A phenylalanine sits in a loop of a YlxR domain-containing protein from Chloroflexota, at a site where loops, strands and helices meet. That protein was the target for a 119-residue nanobody.

Target sequence: MYSNSQPKRPRHIPWRSCVACREGKPKHELIRLVCAADGRVEVDFSGKKAGRGAYLCYSSECWEKGLKKNRLEHALRGKIGPESWAGLLEVGRTLCSDDKGNS

Starting binder: EVQLVESGGGLVQAGGSLRLSCAASGFTYDNYLTYWYRQAPGKQRVVVASIRYSGGIHYSNSVKGRFTISRDNAKNTVYLQMNSLKPEDTAVYYCARIESPNFEILVHWGQGTQVTVSS

Computed backbone of the complex, before any changes:
């Protein structure tokens, strides 16, 4: 007799798609971005920031290569200023330590 | 003054375990993520584990299943439980916190704690 090793089906784990690679993951595995009413974008580590959210993988590929400004603006229904865009790229550089090792 | 203080490093044989602690003080902003990164001699730093203020956790593939990040909010402390240690895990481990107020990036880190895994 073998016990079934499949995980229990989650009931209240919301899933979201990464705006860059479109892969679906549980929401807590993604980095949330929010757009304020004035169109400025910030990173939401708290889960409490108001506004429409978009989500990204913890992956330098998604942040450096796959993240498109127009796709993010569509997902957030807002325009992203150049300082907000620069800040988002810096978050990816900091958190997604992709040791590609161009050694 | 904000401060992060790591402890719990040391010398351990391969297959062993260590628990790192990161005590935080002076922080008042709640939109942050706490993470552990490590840097071995001659190598680039690598983020190994993170925990958001909201409780979401992420691990790098190299440590998933062996390391566990957790926190005790009453003590303002984040832990890294490291099991099944390998010589490749030898590095200085740093606790760090990233905050993102109004499009700015603020990063704080501690002094680091040495972890040495012998064969």
């Amino acid at each position: 007799m073998y016990s079934n090793s499949q995980p229990k089906r989650p009931r209240h784990i919301p899933w979201r798609s990464c705006v860059a690679c479109r892969e679906g993951k549980p929401k807590h595995e993604l980095i949330r971005l929010v757009c304020a009413a004035d169109g400025r974008v910030e990173v939401d580590f708290s889960g409490k920031k108001a506004g429409r959210g978009a989500y990204l993988c913890y992956s330098s590929e998604c942040w450096e290569k796959g993240l498109k400004k127009n796709r993010l603006e569509h997902a957030l229904r807002g325009k992203i200023g150049p300082e907000s865009w620069a800040g988002l790229l810096e978050v990816g550089r900091t958190l997604c330590s992709d040791d590609k090792g161009n050694s | 003054e904000v401060q992060l203080v790591e402890s719990g490093g040391g010398l351990v044989q391969a297959g062993g375990s260590l628990r790192l602690s990161c005590a935080a003080s002076g922080f008042t902003y709640d939109n942050y993520l706490t993470y552990w990164y490590r840097q071995a001699p001659g190598k680039q730093r690598v983020v190994v584990a993170s925990i958001r203020y909201s409780g979401g956790i992420h691990y790098s593939n190299s440590v998933k299943g062996r390391f566990t990040i957790s926190r005790d909010n009453a003590k303002n402390t984040v832990y890294l439980q490291m099991n099944s240690l390998k010589p490749e895990d030898t590095a200085v481990y740093y606790c760090a916190r990233i905050e993102s107020p109004n499009f700015e990036i603020l990063v704080h880190w501690g002094q680091g704690t040495q972890v040495t895994v012998s064969s």

The effects described here, structures and outcomes alike, are plausible predictions from a structural model and have not been measured. Numbering runs sequentially along each chain, without an antibody scheme.

The phenylalanine is target F45, and all three of the starting binder's CDR loops touched it. In CDR1, N31 also hydrogen-bonded to the backbone of target V43, F45 and S46. CDR3 lay against the target's R40–E42 strand and the helix carrying V91, T94 and L95.

## Variant 1: I98M

Introduced into the binder, I98M improved the predicted affinity. This CDR3 isoleucine had rested against target F45, T94 and L95. Methionine kept those contacts and added V91, probably because its longer, unbranched chain could reach further along the hydrophobic helix face. Binder N31 stopped packing against target F45, as did binder R52 against target H28, but the variant became the running best.

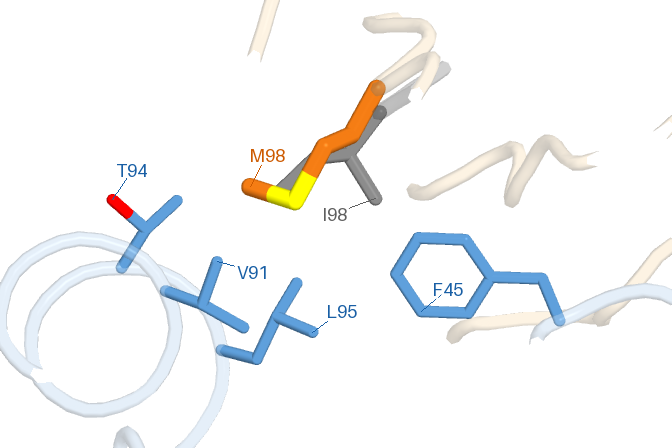
I98M with target F45, V91, T94 and L95, showing the old side chain in gray, the new one in orange and target residues in blue. These views use one predicted model apiece and draw its polar contacts as dashes; some don't hold up in repeat predictions, and the text doesn't count them.

## Variant 2: L33K+R52V+M98Y

After L33K+R52V+M98Y, the binder showed a large loss in predicted affinity and could not be placed reliably. L33 in CDR1, R52 in CDR2 and M98 had all touched target F45. A new charge beside that ring, extra bulk at 98 or the loss of arginine's hydrogen bonds to the backbone of target H28 and L30 could each have contributed.

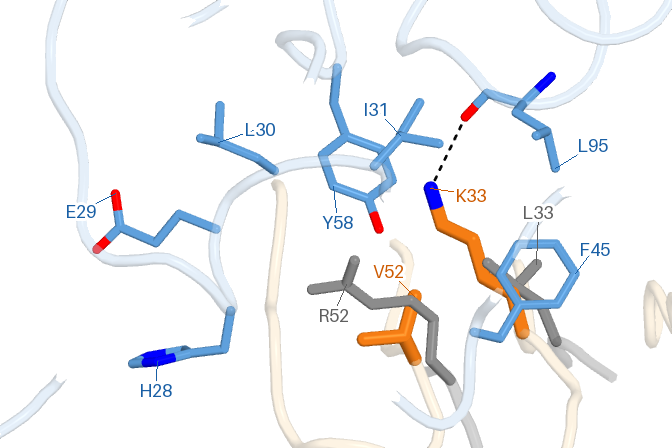
R52V and L33K near target H28, L30, F45 and L95.

## Variant 3: L33I

In this model, L33I appeared to leave the binder better at binding the target. Both side chains lay against target F45 and L95, while binder R52 regained its contact with target H28. Isoleucine branches closer to the backbone and may have fitted this nonpolar patch more snugly. The change joined I98M in the running best.

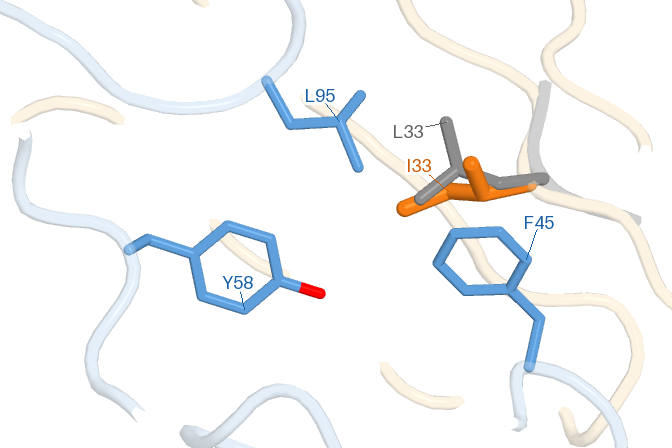
L33I beside target F45, Y58 and L95.

## Variant 4: Y32L

Y32L rendered the modelled binder far less sticky toward the target, with no dependable binding position. This CDR1 tyrosine had only grazed target F45, so its contacts did not explain the loss. Its ring may have supported the loop that presented binder N31 and I33.

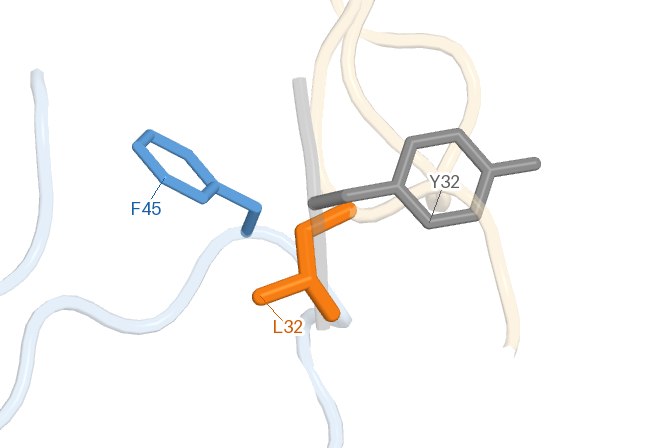
Y32L laid onto the earlier design's pose, with target F45.

## Variant 5: I33L+M98L+F103Y

Introducing I33L+M98L+F103Y sharply decreased the computed affinity. Position 33 kept its partners, but leucine at 98 lost target L95. In CDR3, F103 had covered target A36, R40, V41 and E42, whereas tyrosine here met only R40. New hydrogen bonds, from binder Y29 to target K49 and from the binder's V47 backbone to target S97, did not compensate. Undoing L33I probably cost something, though each change's share was unclear.

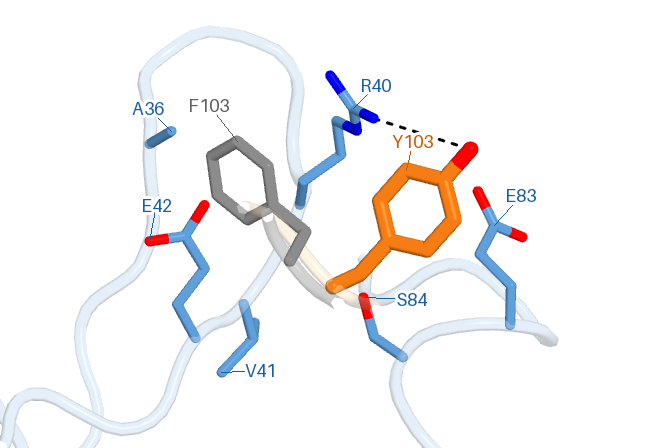
F103Y with target A36, R40, V41 and E42.

## Variant 6: S54T

Placed in CDR2, S54T compromised the predicted affinity. Serine had hydrogen-bonded to the backbone of target F45 through both its own backbone and its side chain. Threonine lost those bonds and merely rested against target S46, perhaps because its extra methyl group prevented a close approach. Binder R52 also drew away from target H28 and F45 and hydrogen-bonded to target Y58.

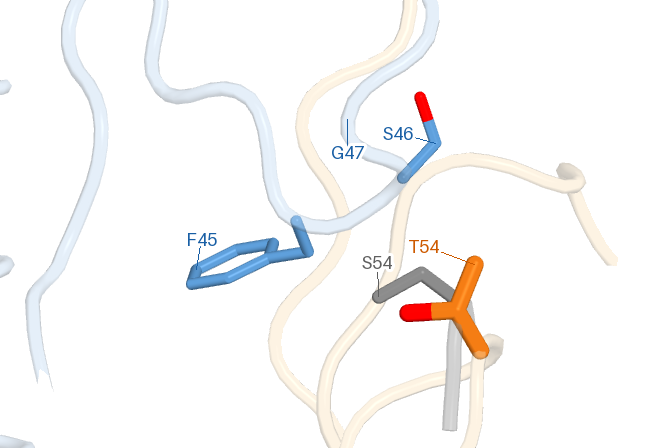
S54T alongside target F45, S46 and G47.

## Variant 7: I33F+Y53H+F103E

After I33F+Y53H+F103E, expected affinity fell far below that of the running best, and no trustworthy complex emerged. Phenylalanine may have crowded the space I33 filled beside target F45 and L95, while glutamate at 103 would have brought a like charge toward target E42. Binder Y53 had leaned on target S46, and its replacement could not be judged separately.

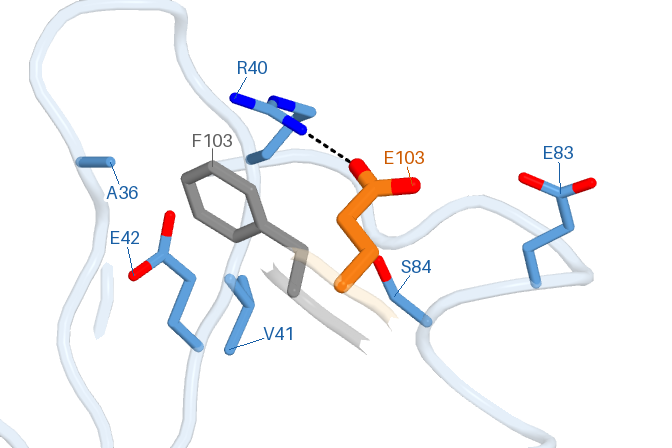
F103E near target A36, R40, V41, E42 and E83.

## Variant 8: M98E

In the model, M98E left the binder much worse at binding, and its placement became uncertain. Methionine had lain among target F45, V91, T94 and L95. Glutamate has a similar reach, but burying its carboxylate there would probably mean shedding water with no positive partner in return.

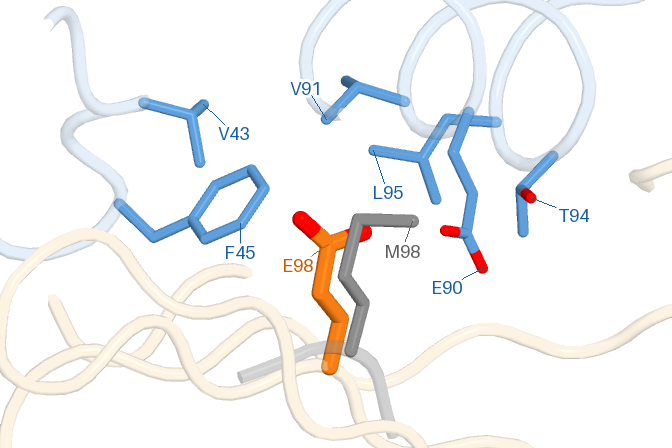
M98E laid onto the earlier design's pose, with target F45, V91, T94 and L95.

## Variant 9: N31R+H58L+M98K

N31R+H58L+M98K made the binder far less sticky in the prediction, which gave no convincing arrangement of the pair. Arginine was unlikely to reproduce N31's close hydrogen bonds to the target backbone, and would have sat near the positive target K49. Lysine again put a charge at 98, and leucine removed the binder histidine that had touched target Y58. Any of these might have hurt.

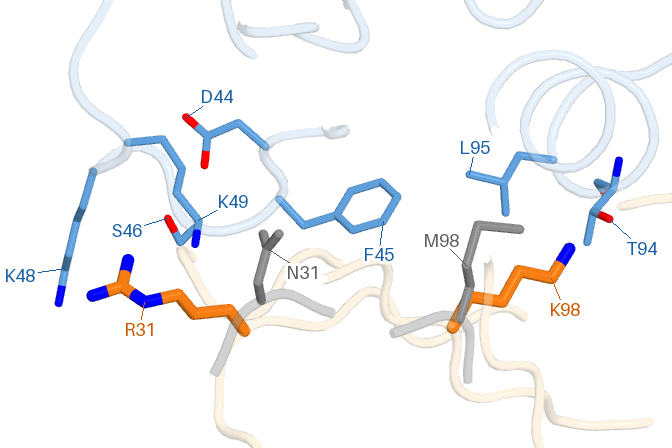
N31R and M98K laid onto the earlier design's pose, with target F45, S46, K49, T94 and L95.

## Variant 10: F103H

Introducing F103H left the predicted affinity about the same. Histidine gave up target A36, V41 and E42, but stayed against R40, formed a hydrogen bond with it and reached E83. Polar contact seemed to offset the lost packing on this charged part of the target. The running best kept F103.

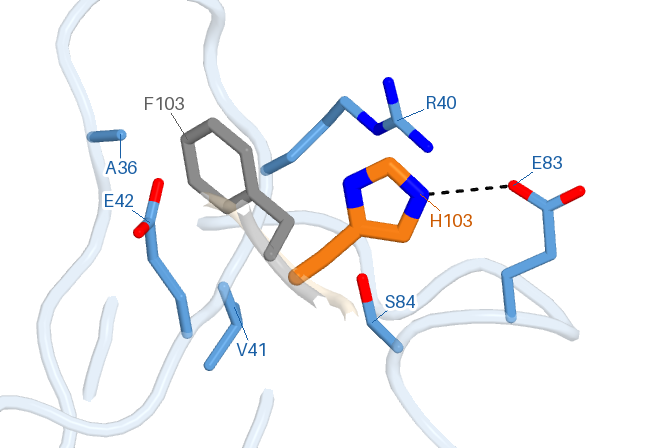
F103H with target A36, R40, V41, E42 and E83.

## Variant 11: Y53S+I57H+S100L

Together, Y53S+I57H+S100L gave a badly compromised computed affinity. Serine at 53 traded packing against target S46 for a hydrogen bond to the F45 backbone, and position 57 lost its faint touch on target H28. Binder S100 had only skimmed the surface, whereas leucine pressed against target V43, F45 and V91.

Elsewhere, binder Y35, R52 and F103 lost target T94, H28 and A36, respectively. The new contacts may have come at the expense of the existing fit, though no single change could be blamed.

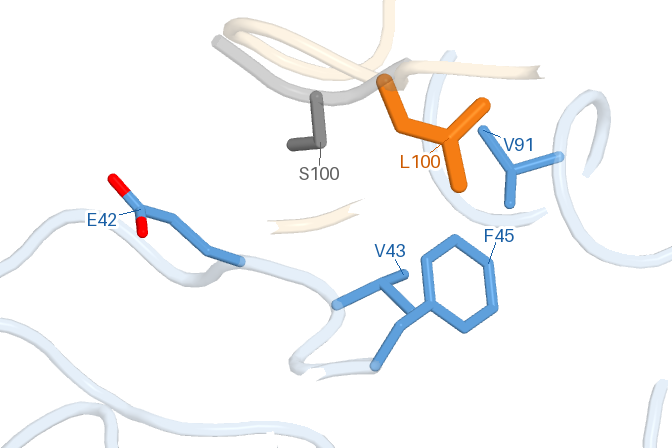
S100L among target E42, V43, F45 and V91.

## Variant 12: M98W

After M98W, the binder showed a steep drop in predicted affinity and had no reliable position on the target. Tryptophan is hydrophobic, but its broad, rigid rings probably could not fit where methionine had threaded between target F45 and the helix.

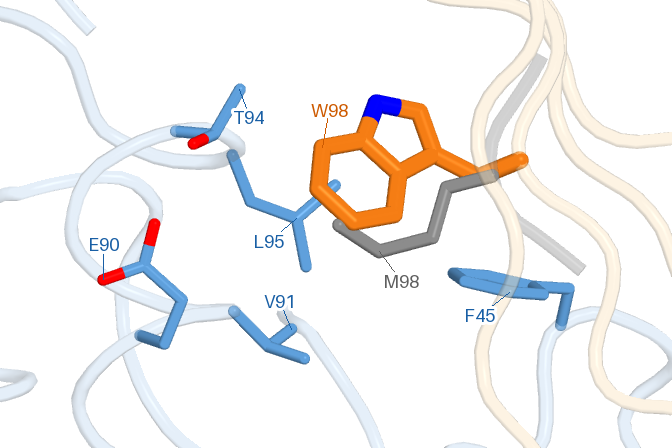
M98W laid onto the earlier design's pose, with target F45, V91, T94 and L95.

## Variant 13: R52M+Y53N+F103Y

In this model, R52M+Y53N+F103Y appeared to make the binder better at binding. Methionine at 52 stayed against target F45 while giving up arginine's hydrogen bonds to the backbone of target H28 and L30. Position 53 exchanged packing on target S46 for a backbone-to-backbone hydrogen bond with F45. Tyrosine at 103 held target R40, V41 and E42 but lost A36.

An uncharged neighbor and an added backbone bond may have suited target F45, although none of the changes was tested alone. All three were carried into the running best.

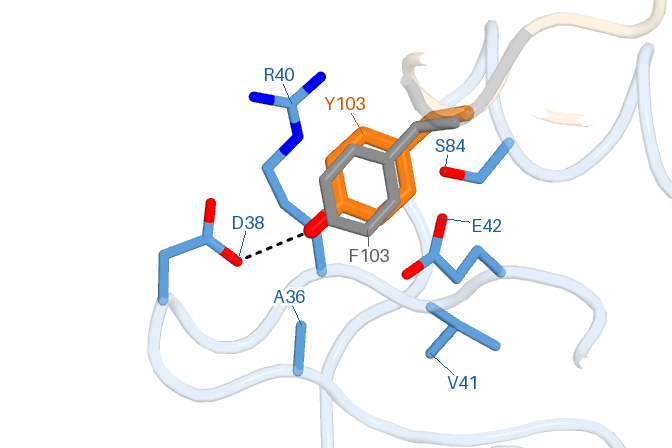
F103Y beside target A36, D38, R40, V41 and E42.

## Variant 14: I33A+M52I+S100R

I33A+M52I+S100R rendered the modelled binder much less sticky and shifted it on the target. Alanine at 33 and isoleucine at 52 still touched target F45, but the short alanine no longer reached L95, and arginine at 100 found no steady partner. Binder M98 also lost target L95, and binder N53 lost its backbone bond to target F45. A looser hydrophobic center was one plausible cause.

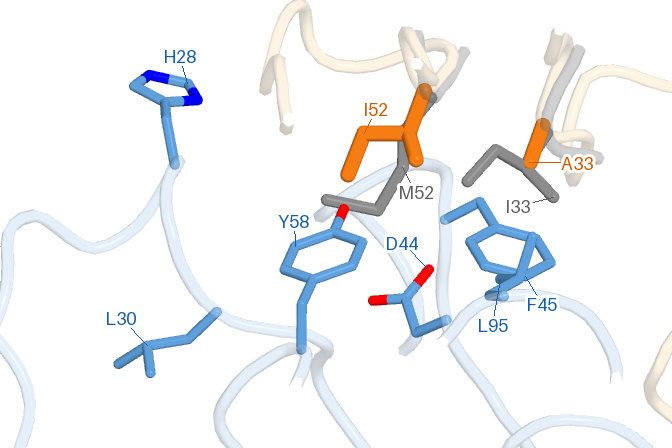
M52I and I33A near target F45, Y58 and L95.

## Variant 15: M98I

Introducing M98I, a return to the starting residue, greatly decreased the predicted affinity. Isoleucine kept target L95 but lost F45, V91 and T94, and binder I33 slipped off target L95. Binder Y35 and Y37 gained hydrogen bonds to the target helix's backbone without making up the difference. As in variant 1, methionine's reach and flexibility seemed to matter.

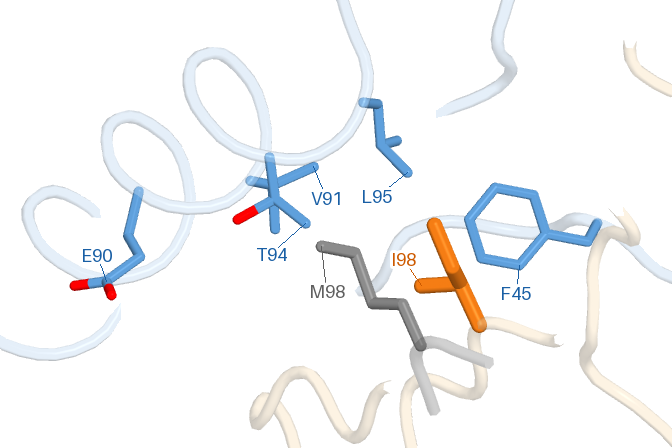
M98I with target F45, V91, T94 and L95.

## Variant 16: E104R

Placed in CDR3, E104R roughly conserved the expected affinity. Glutamate had made no lasting contact, and arginine only brushed target E83. The position was probably too peripheral for a charge reversal to register, and the change was not kept.

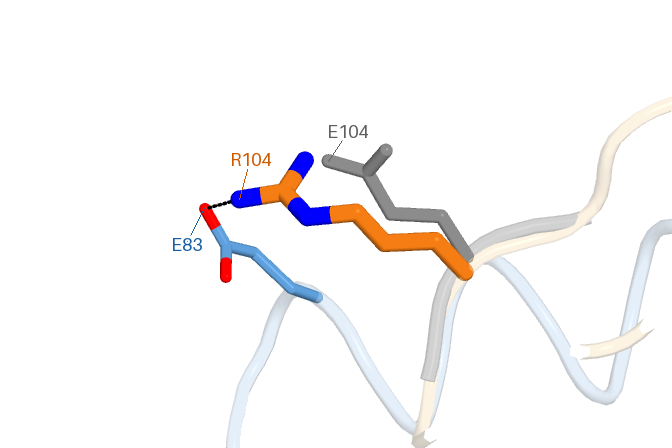
E104R near target E83.

## Variant 17: Y103W

After Y103W, the binder was about level with the running best in predicted affinity. Tryptophan stayed against target R40 and exchanged V41 and E42 for E83. Much as with histidine, a different ring seemed to find a comparable resting place. Tyrosine was retained.

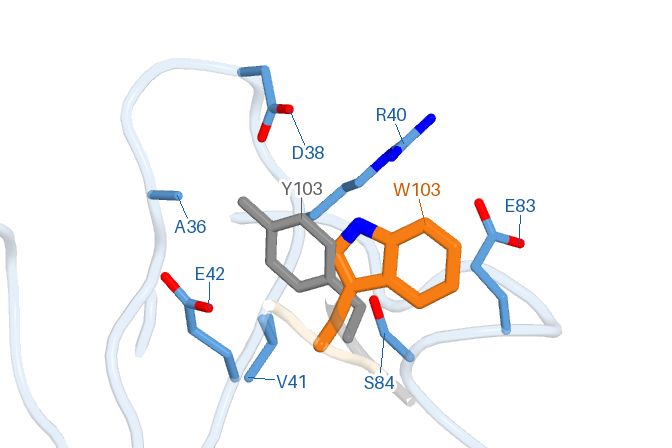
Y103W with target R40, V41, E42 and E83.

## What this target wants

The best design overall was variant 13, which carried L33I+R52M+Y53N+I98M+F103Y. It was predicted to bind far better than the starting nanobody, with a confidently modelled interface.

Final binder: EVQLVESGGGLVQAGGSLRLSCAASGFTYDNYITYWYRQAPGKQRVVVASIMNSGGIHYSNSVKGRFTISRDNAKNTVYLQMNSLKPEDTAVYYCARMESPNYEILVHWGQGTQVTVSS

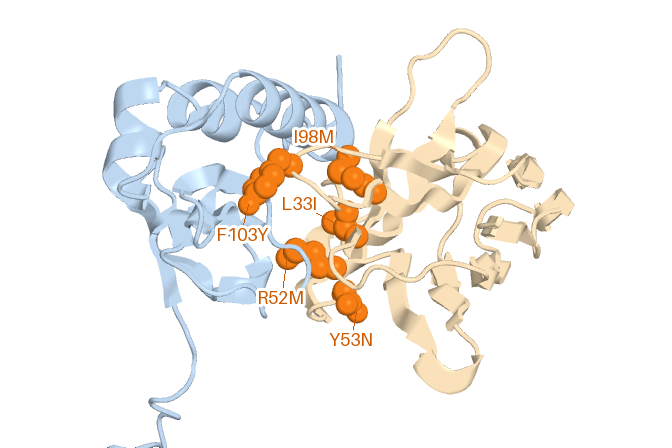
The whole final complex, with the target in pale blue, the binder in pale orange and side chains that differ from the start as orange spheres.

The predictions favored a closely fitted hydrophobic cluster around target F45 and L95. That meant methionine at binder position 98, reaching on to target V91 and T94, and isoleucine over leucine at 33. Methionine at 52 also belonged to the best design, though its own contribution was never isolated.

Around that cluster, the favored binder used small polar residues, N31, N53 and S54, to hydrogen-bond with the target backbone at and around F45. Binder position 103 was more forgiving, accepting several aromatic rings against target R40.

The predictions argued against charge, bulky rings or branched side chains at binder position 98, threonine at 54, and leucine in place of Y32, even though that tyrosine hardly met the target.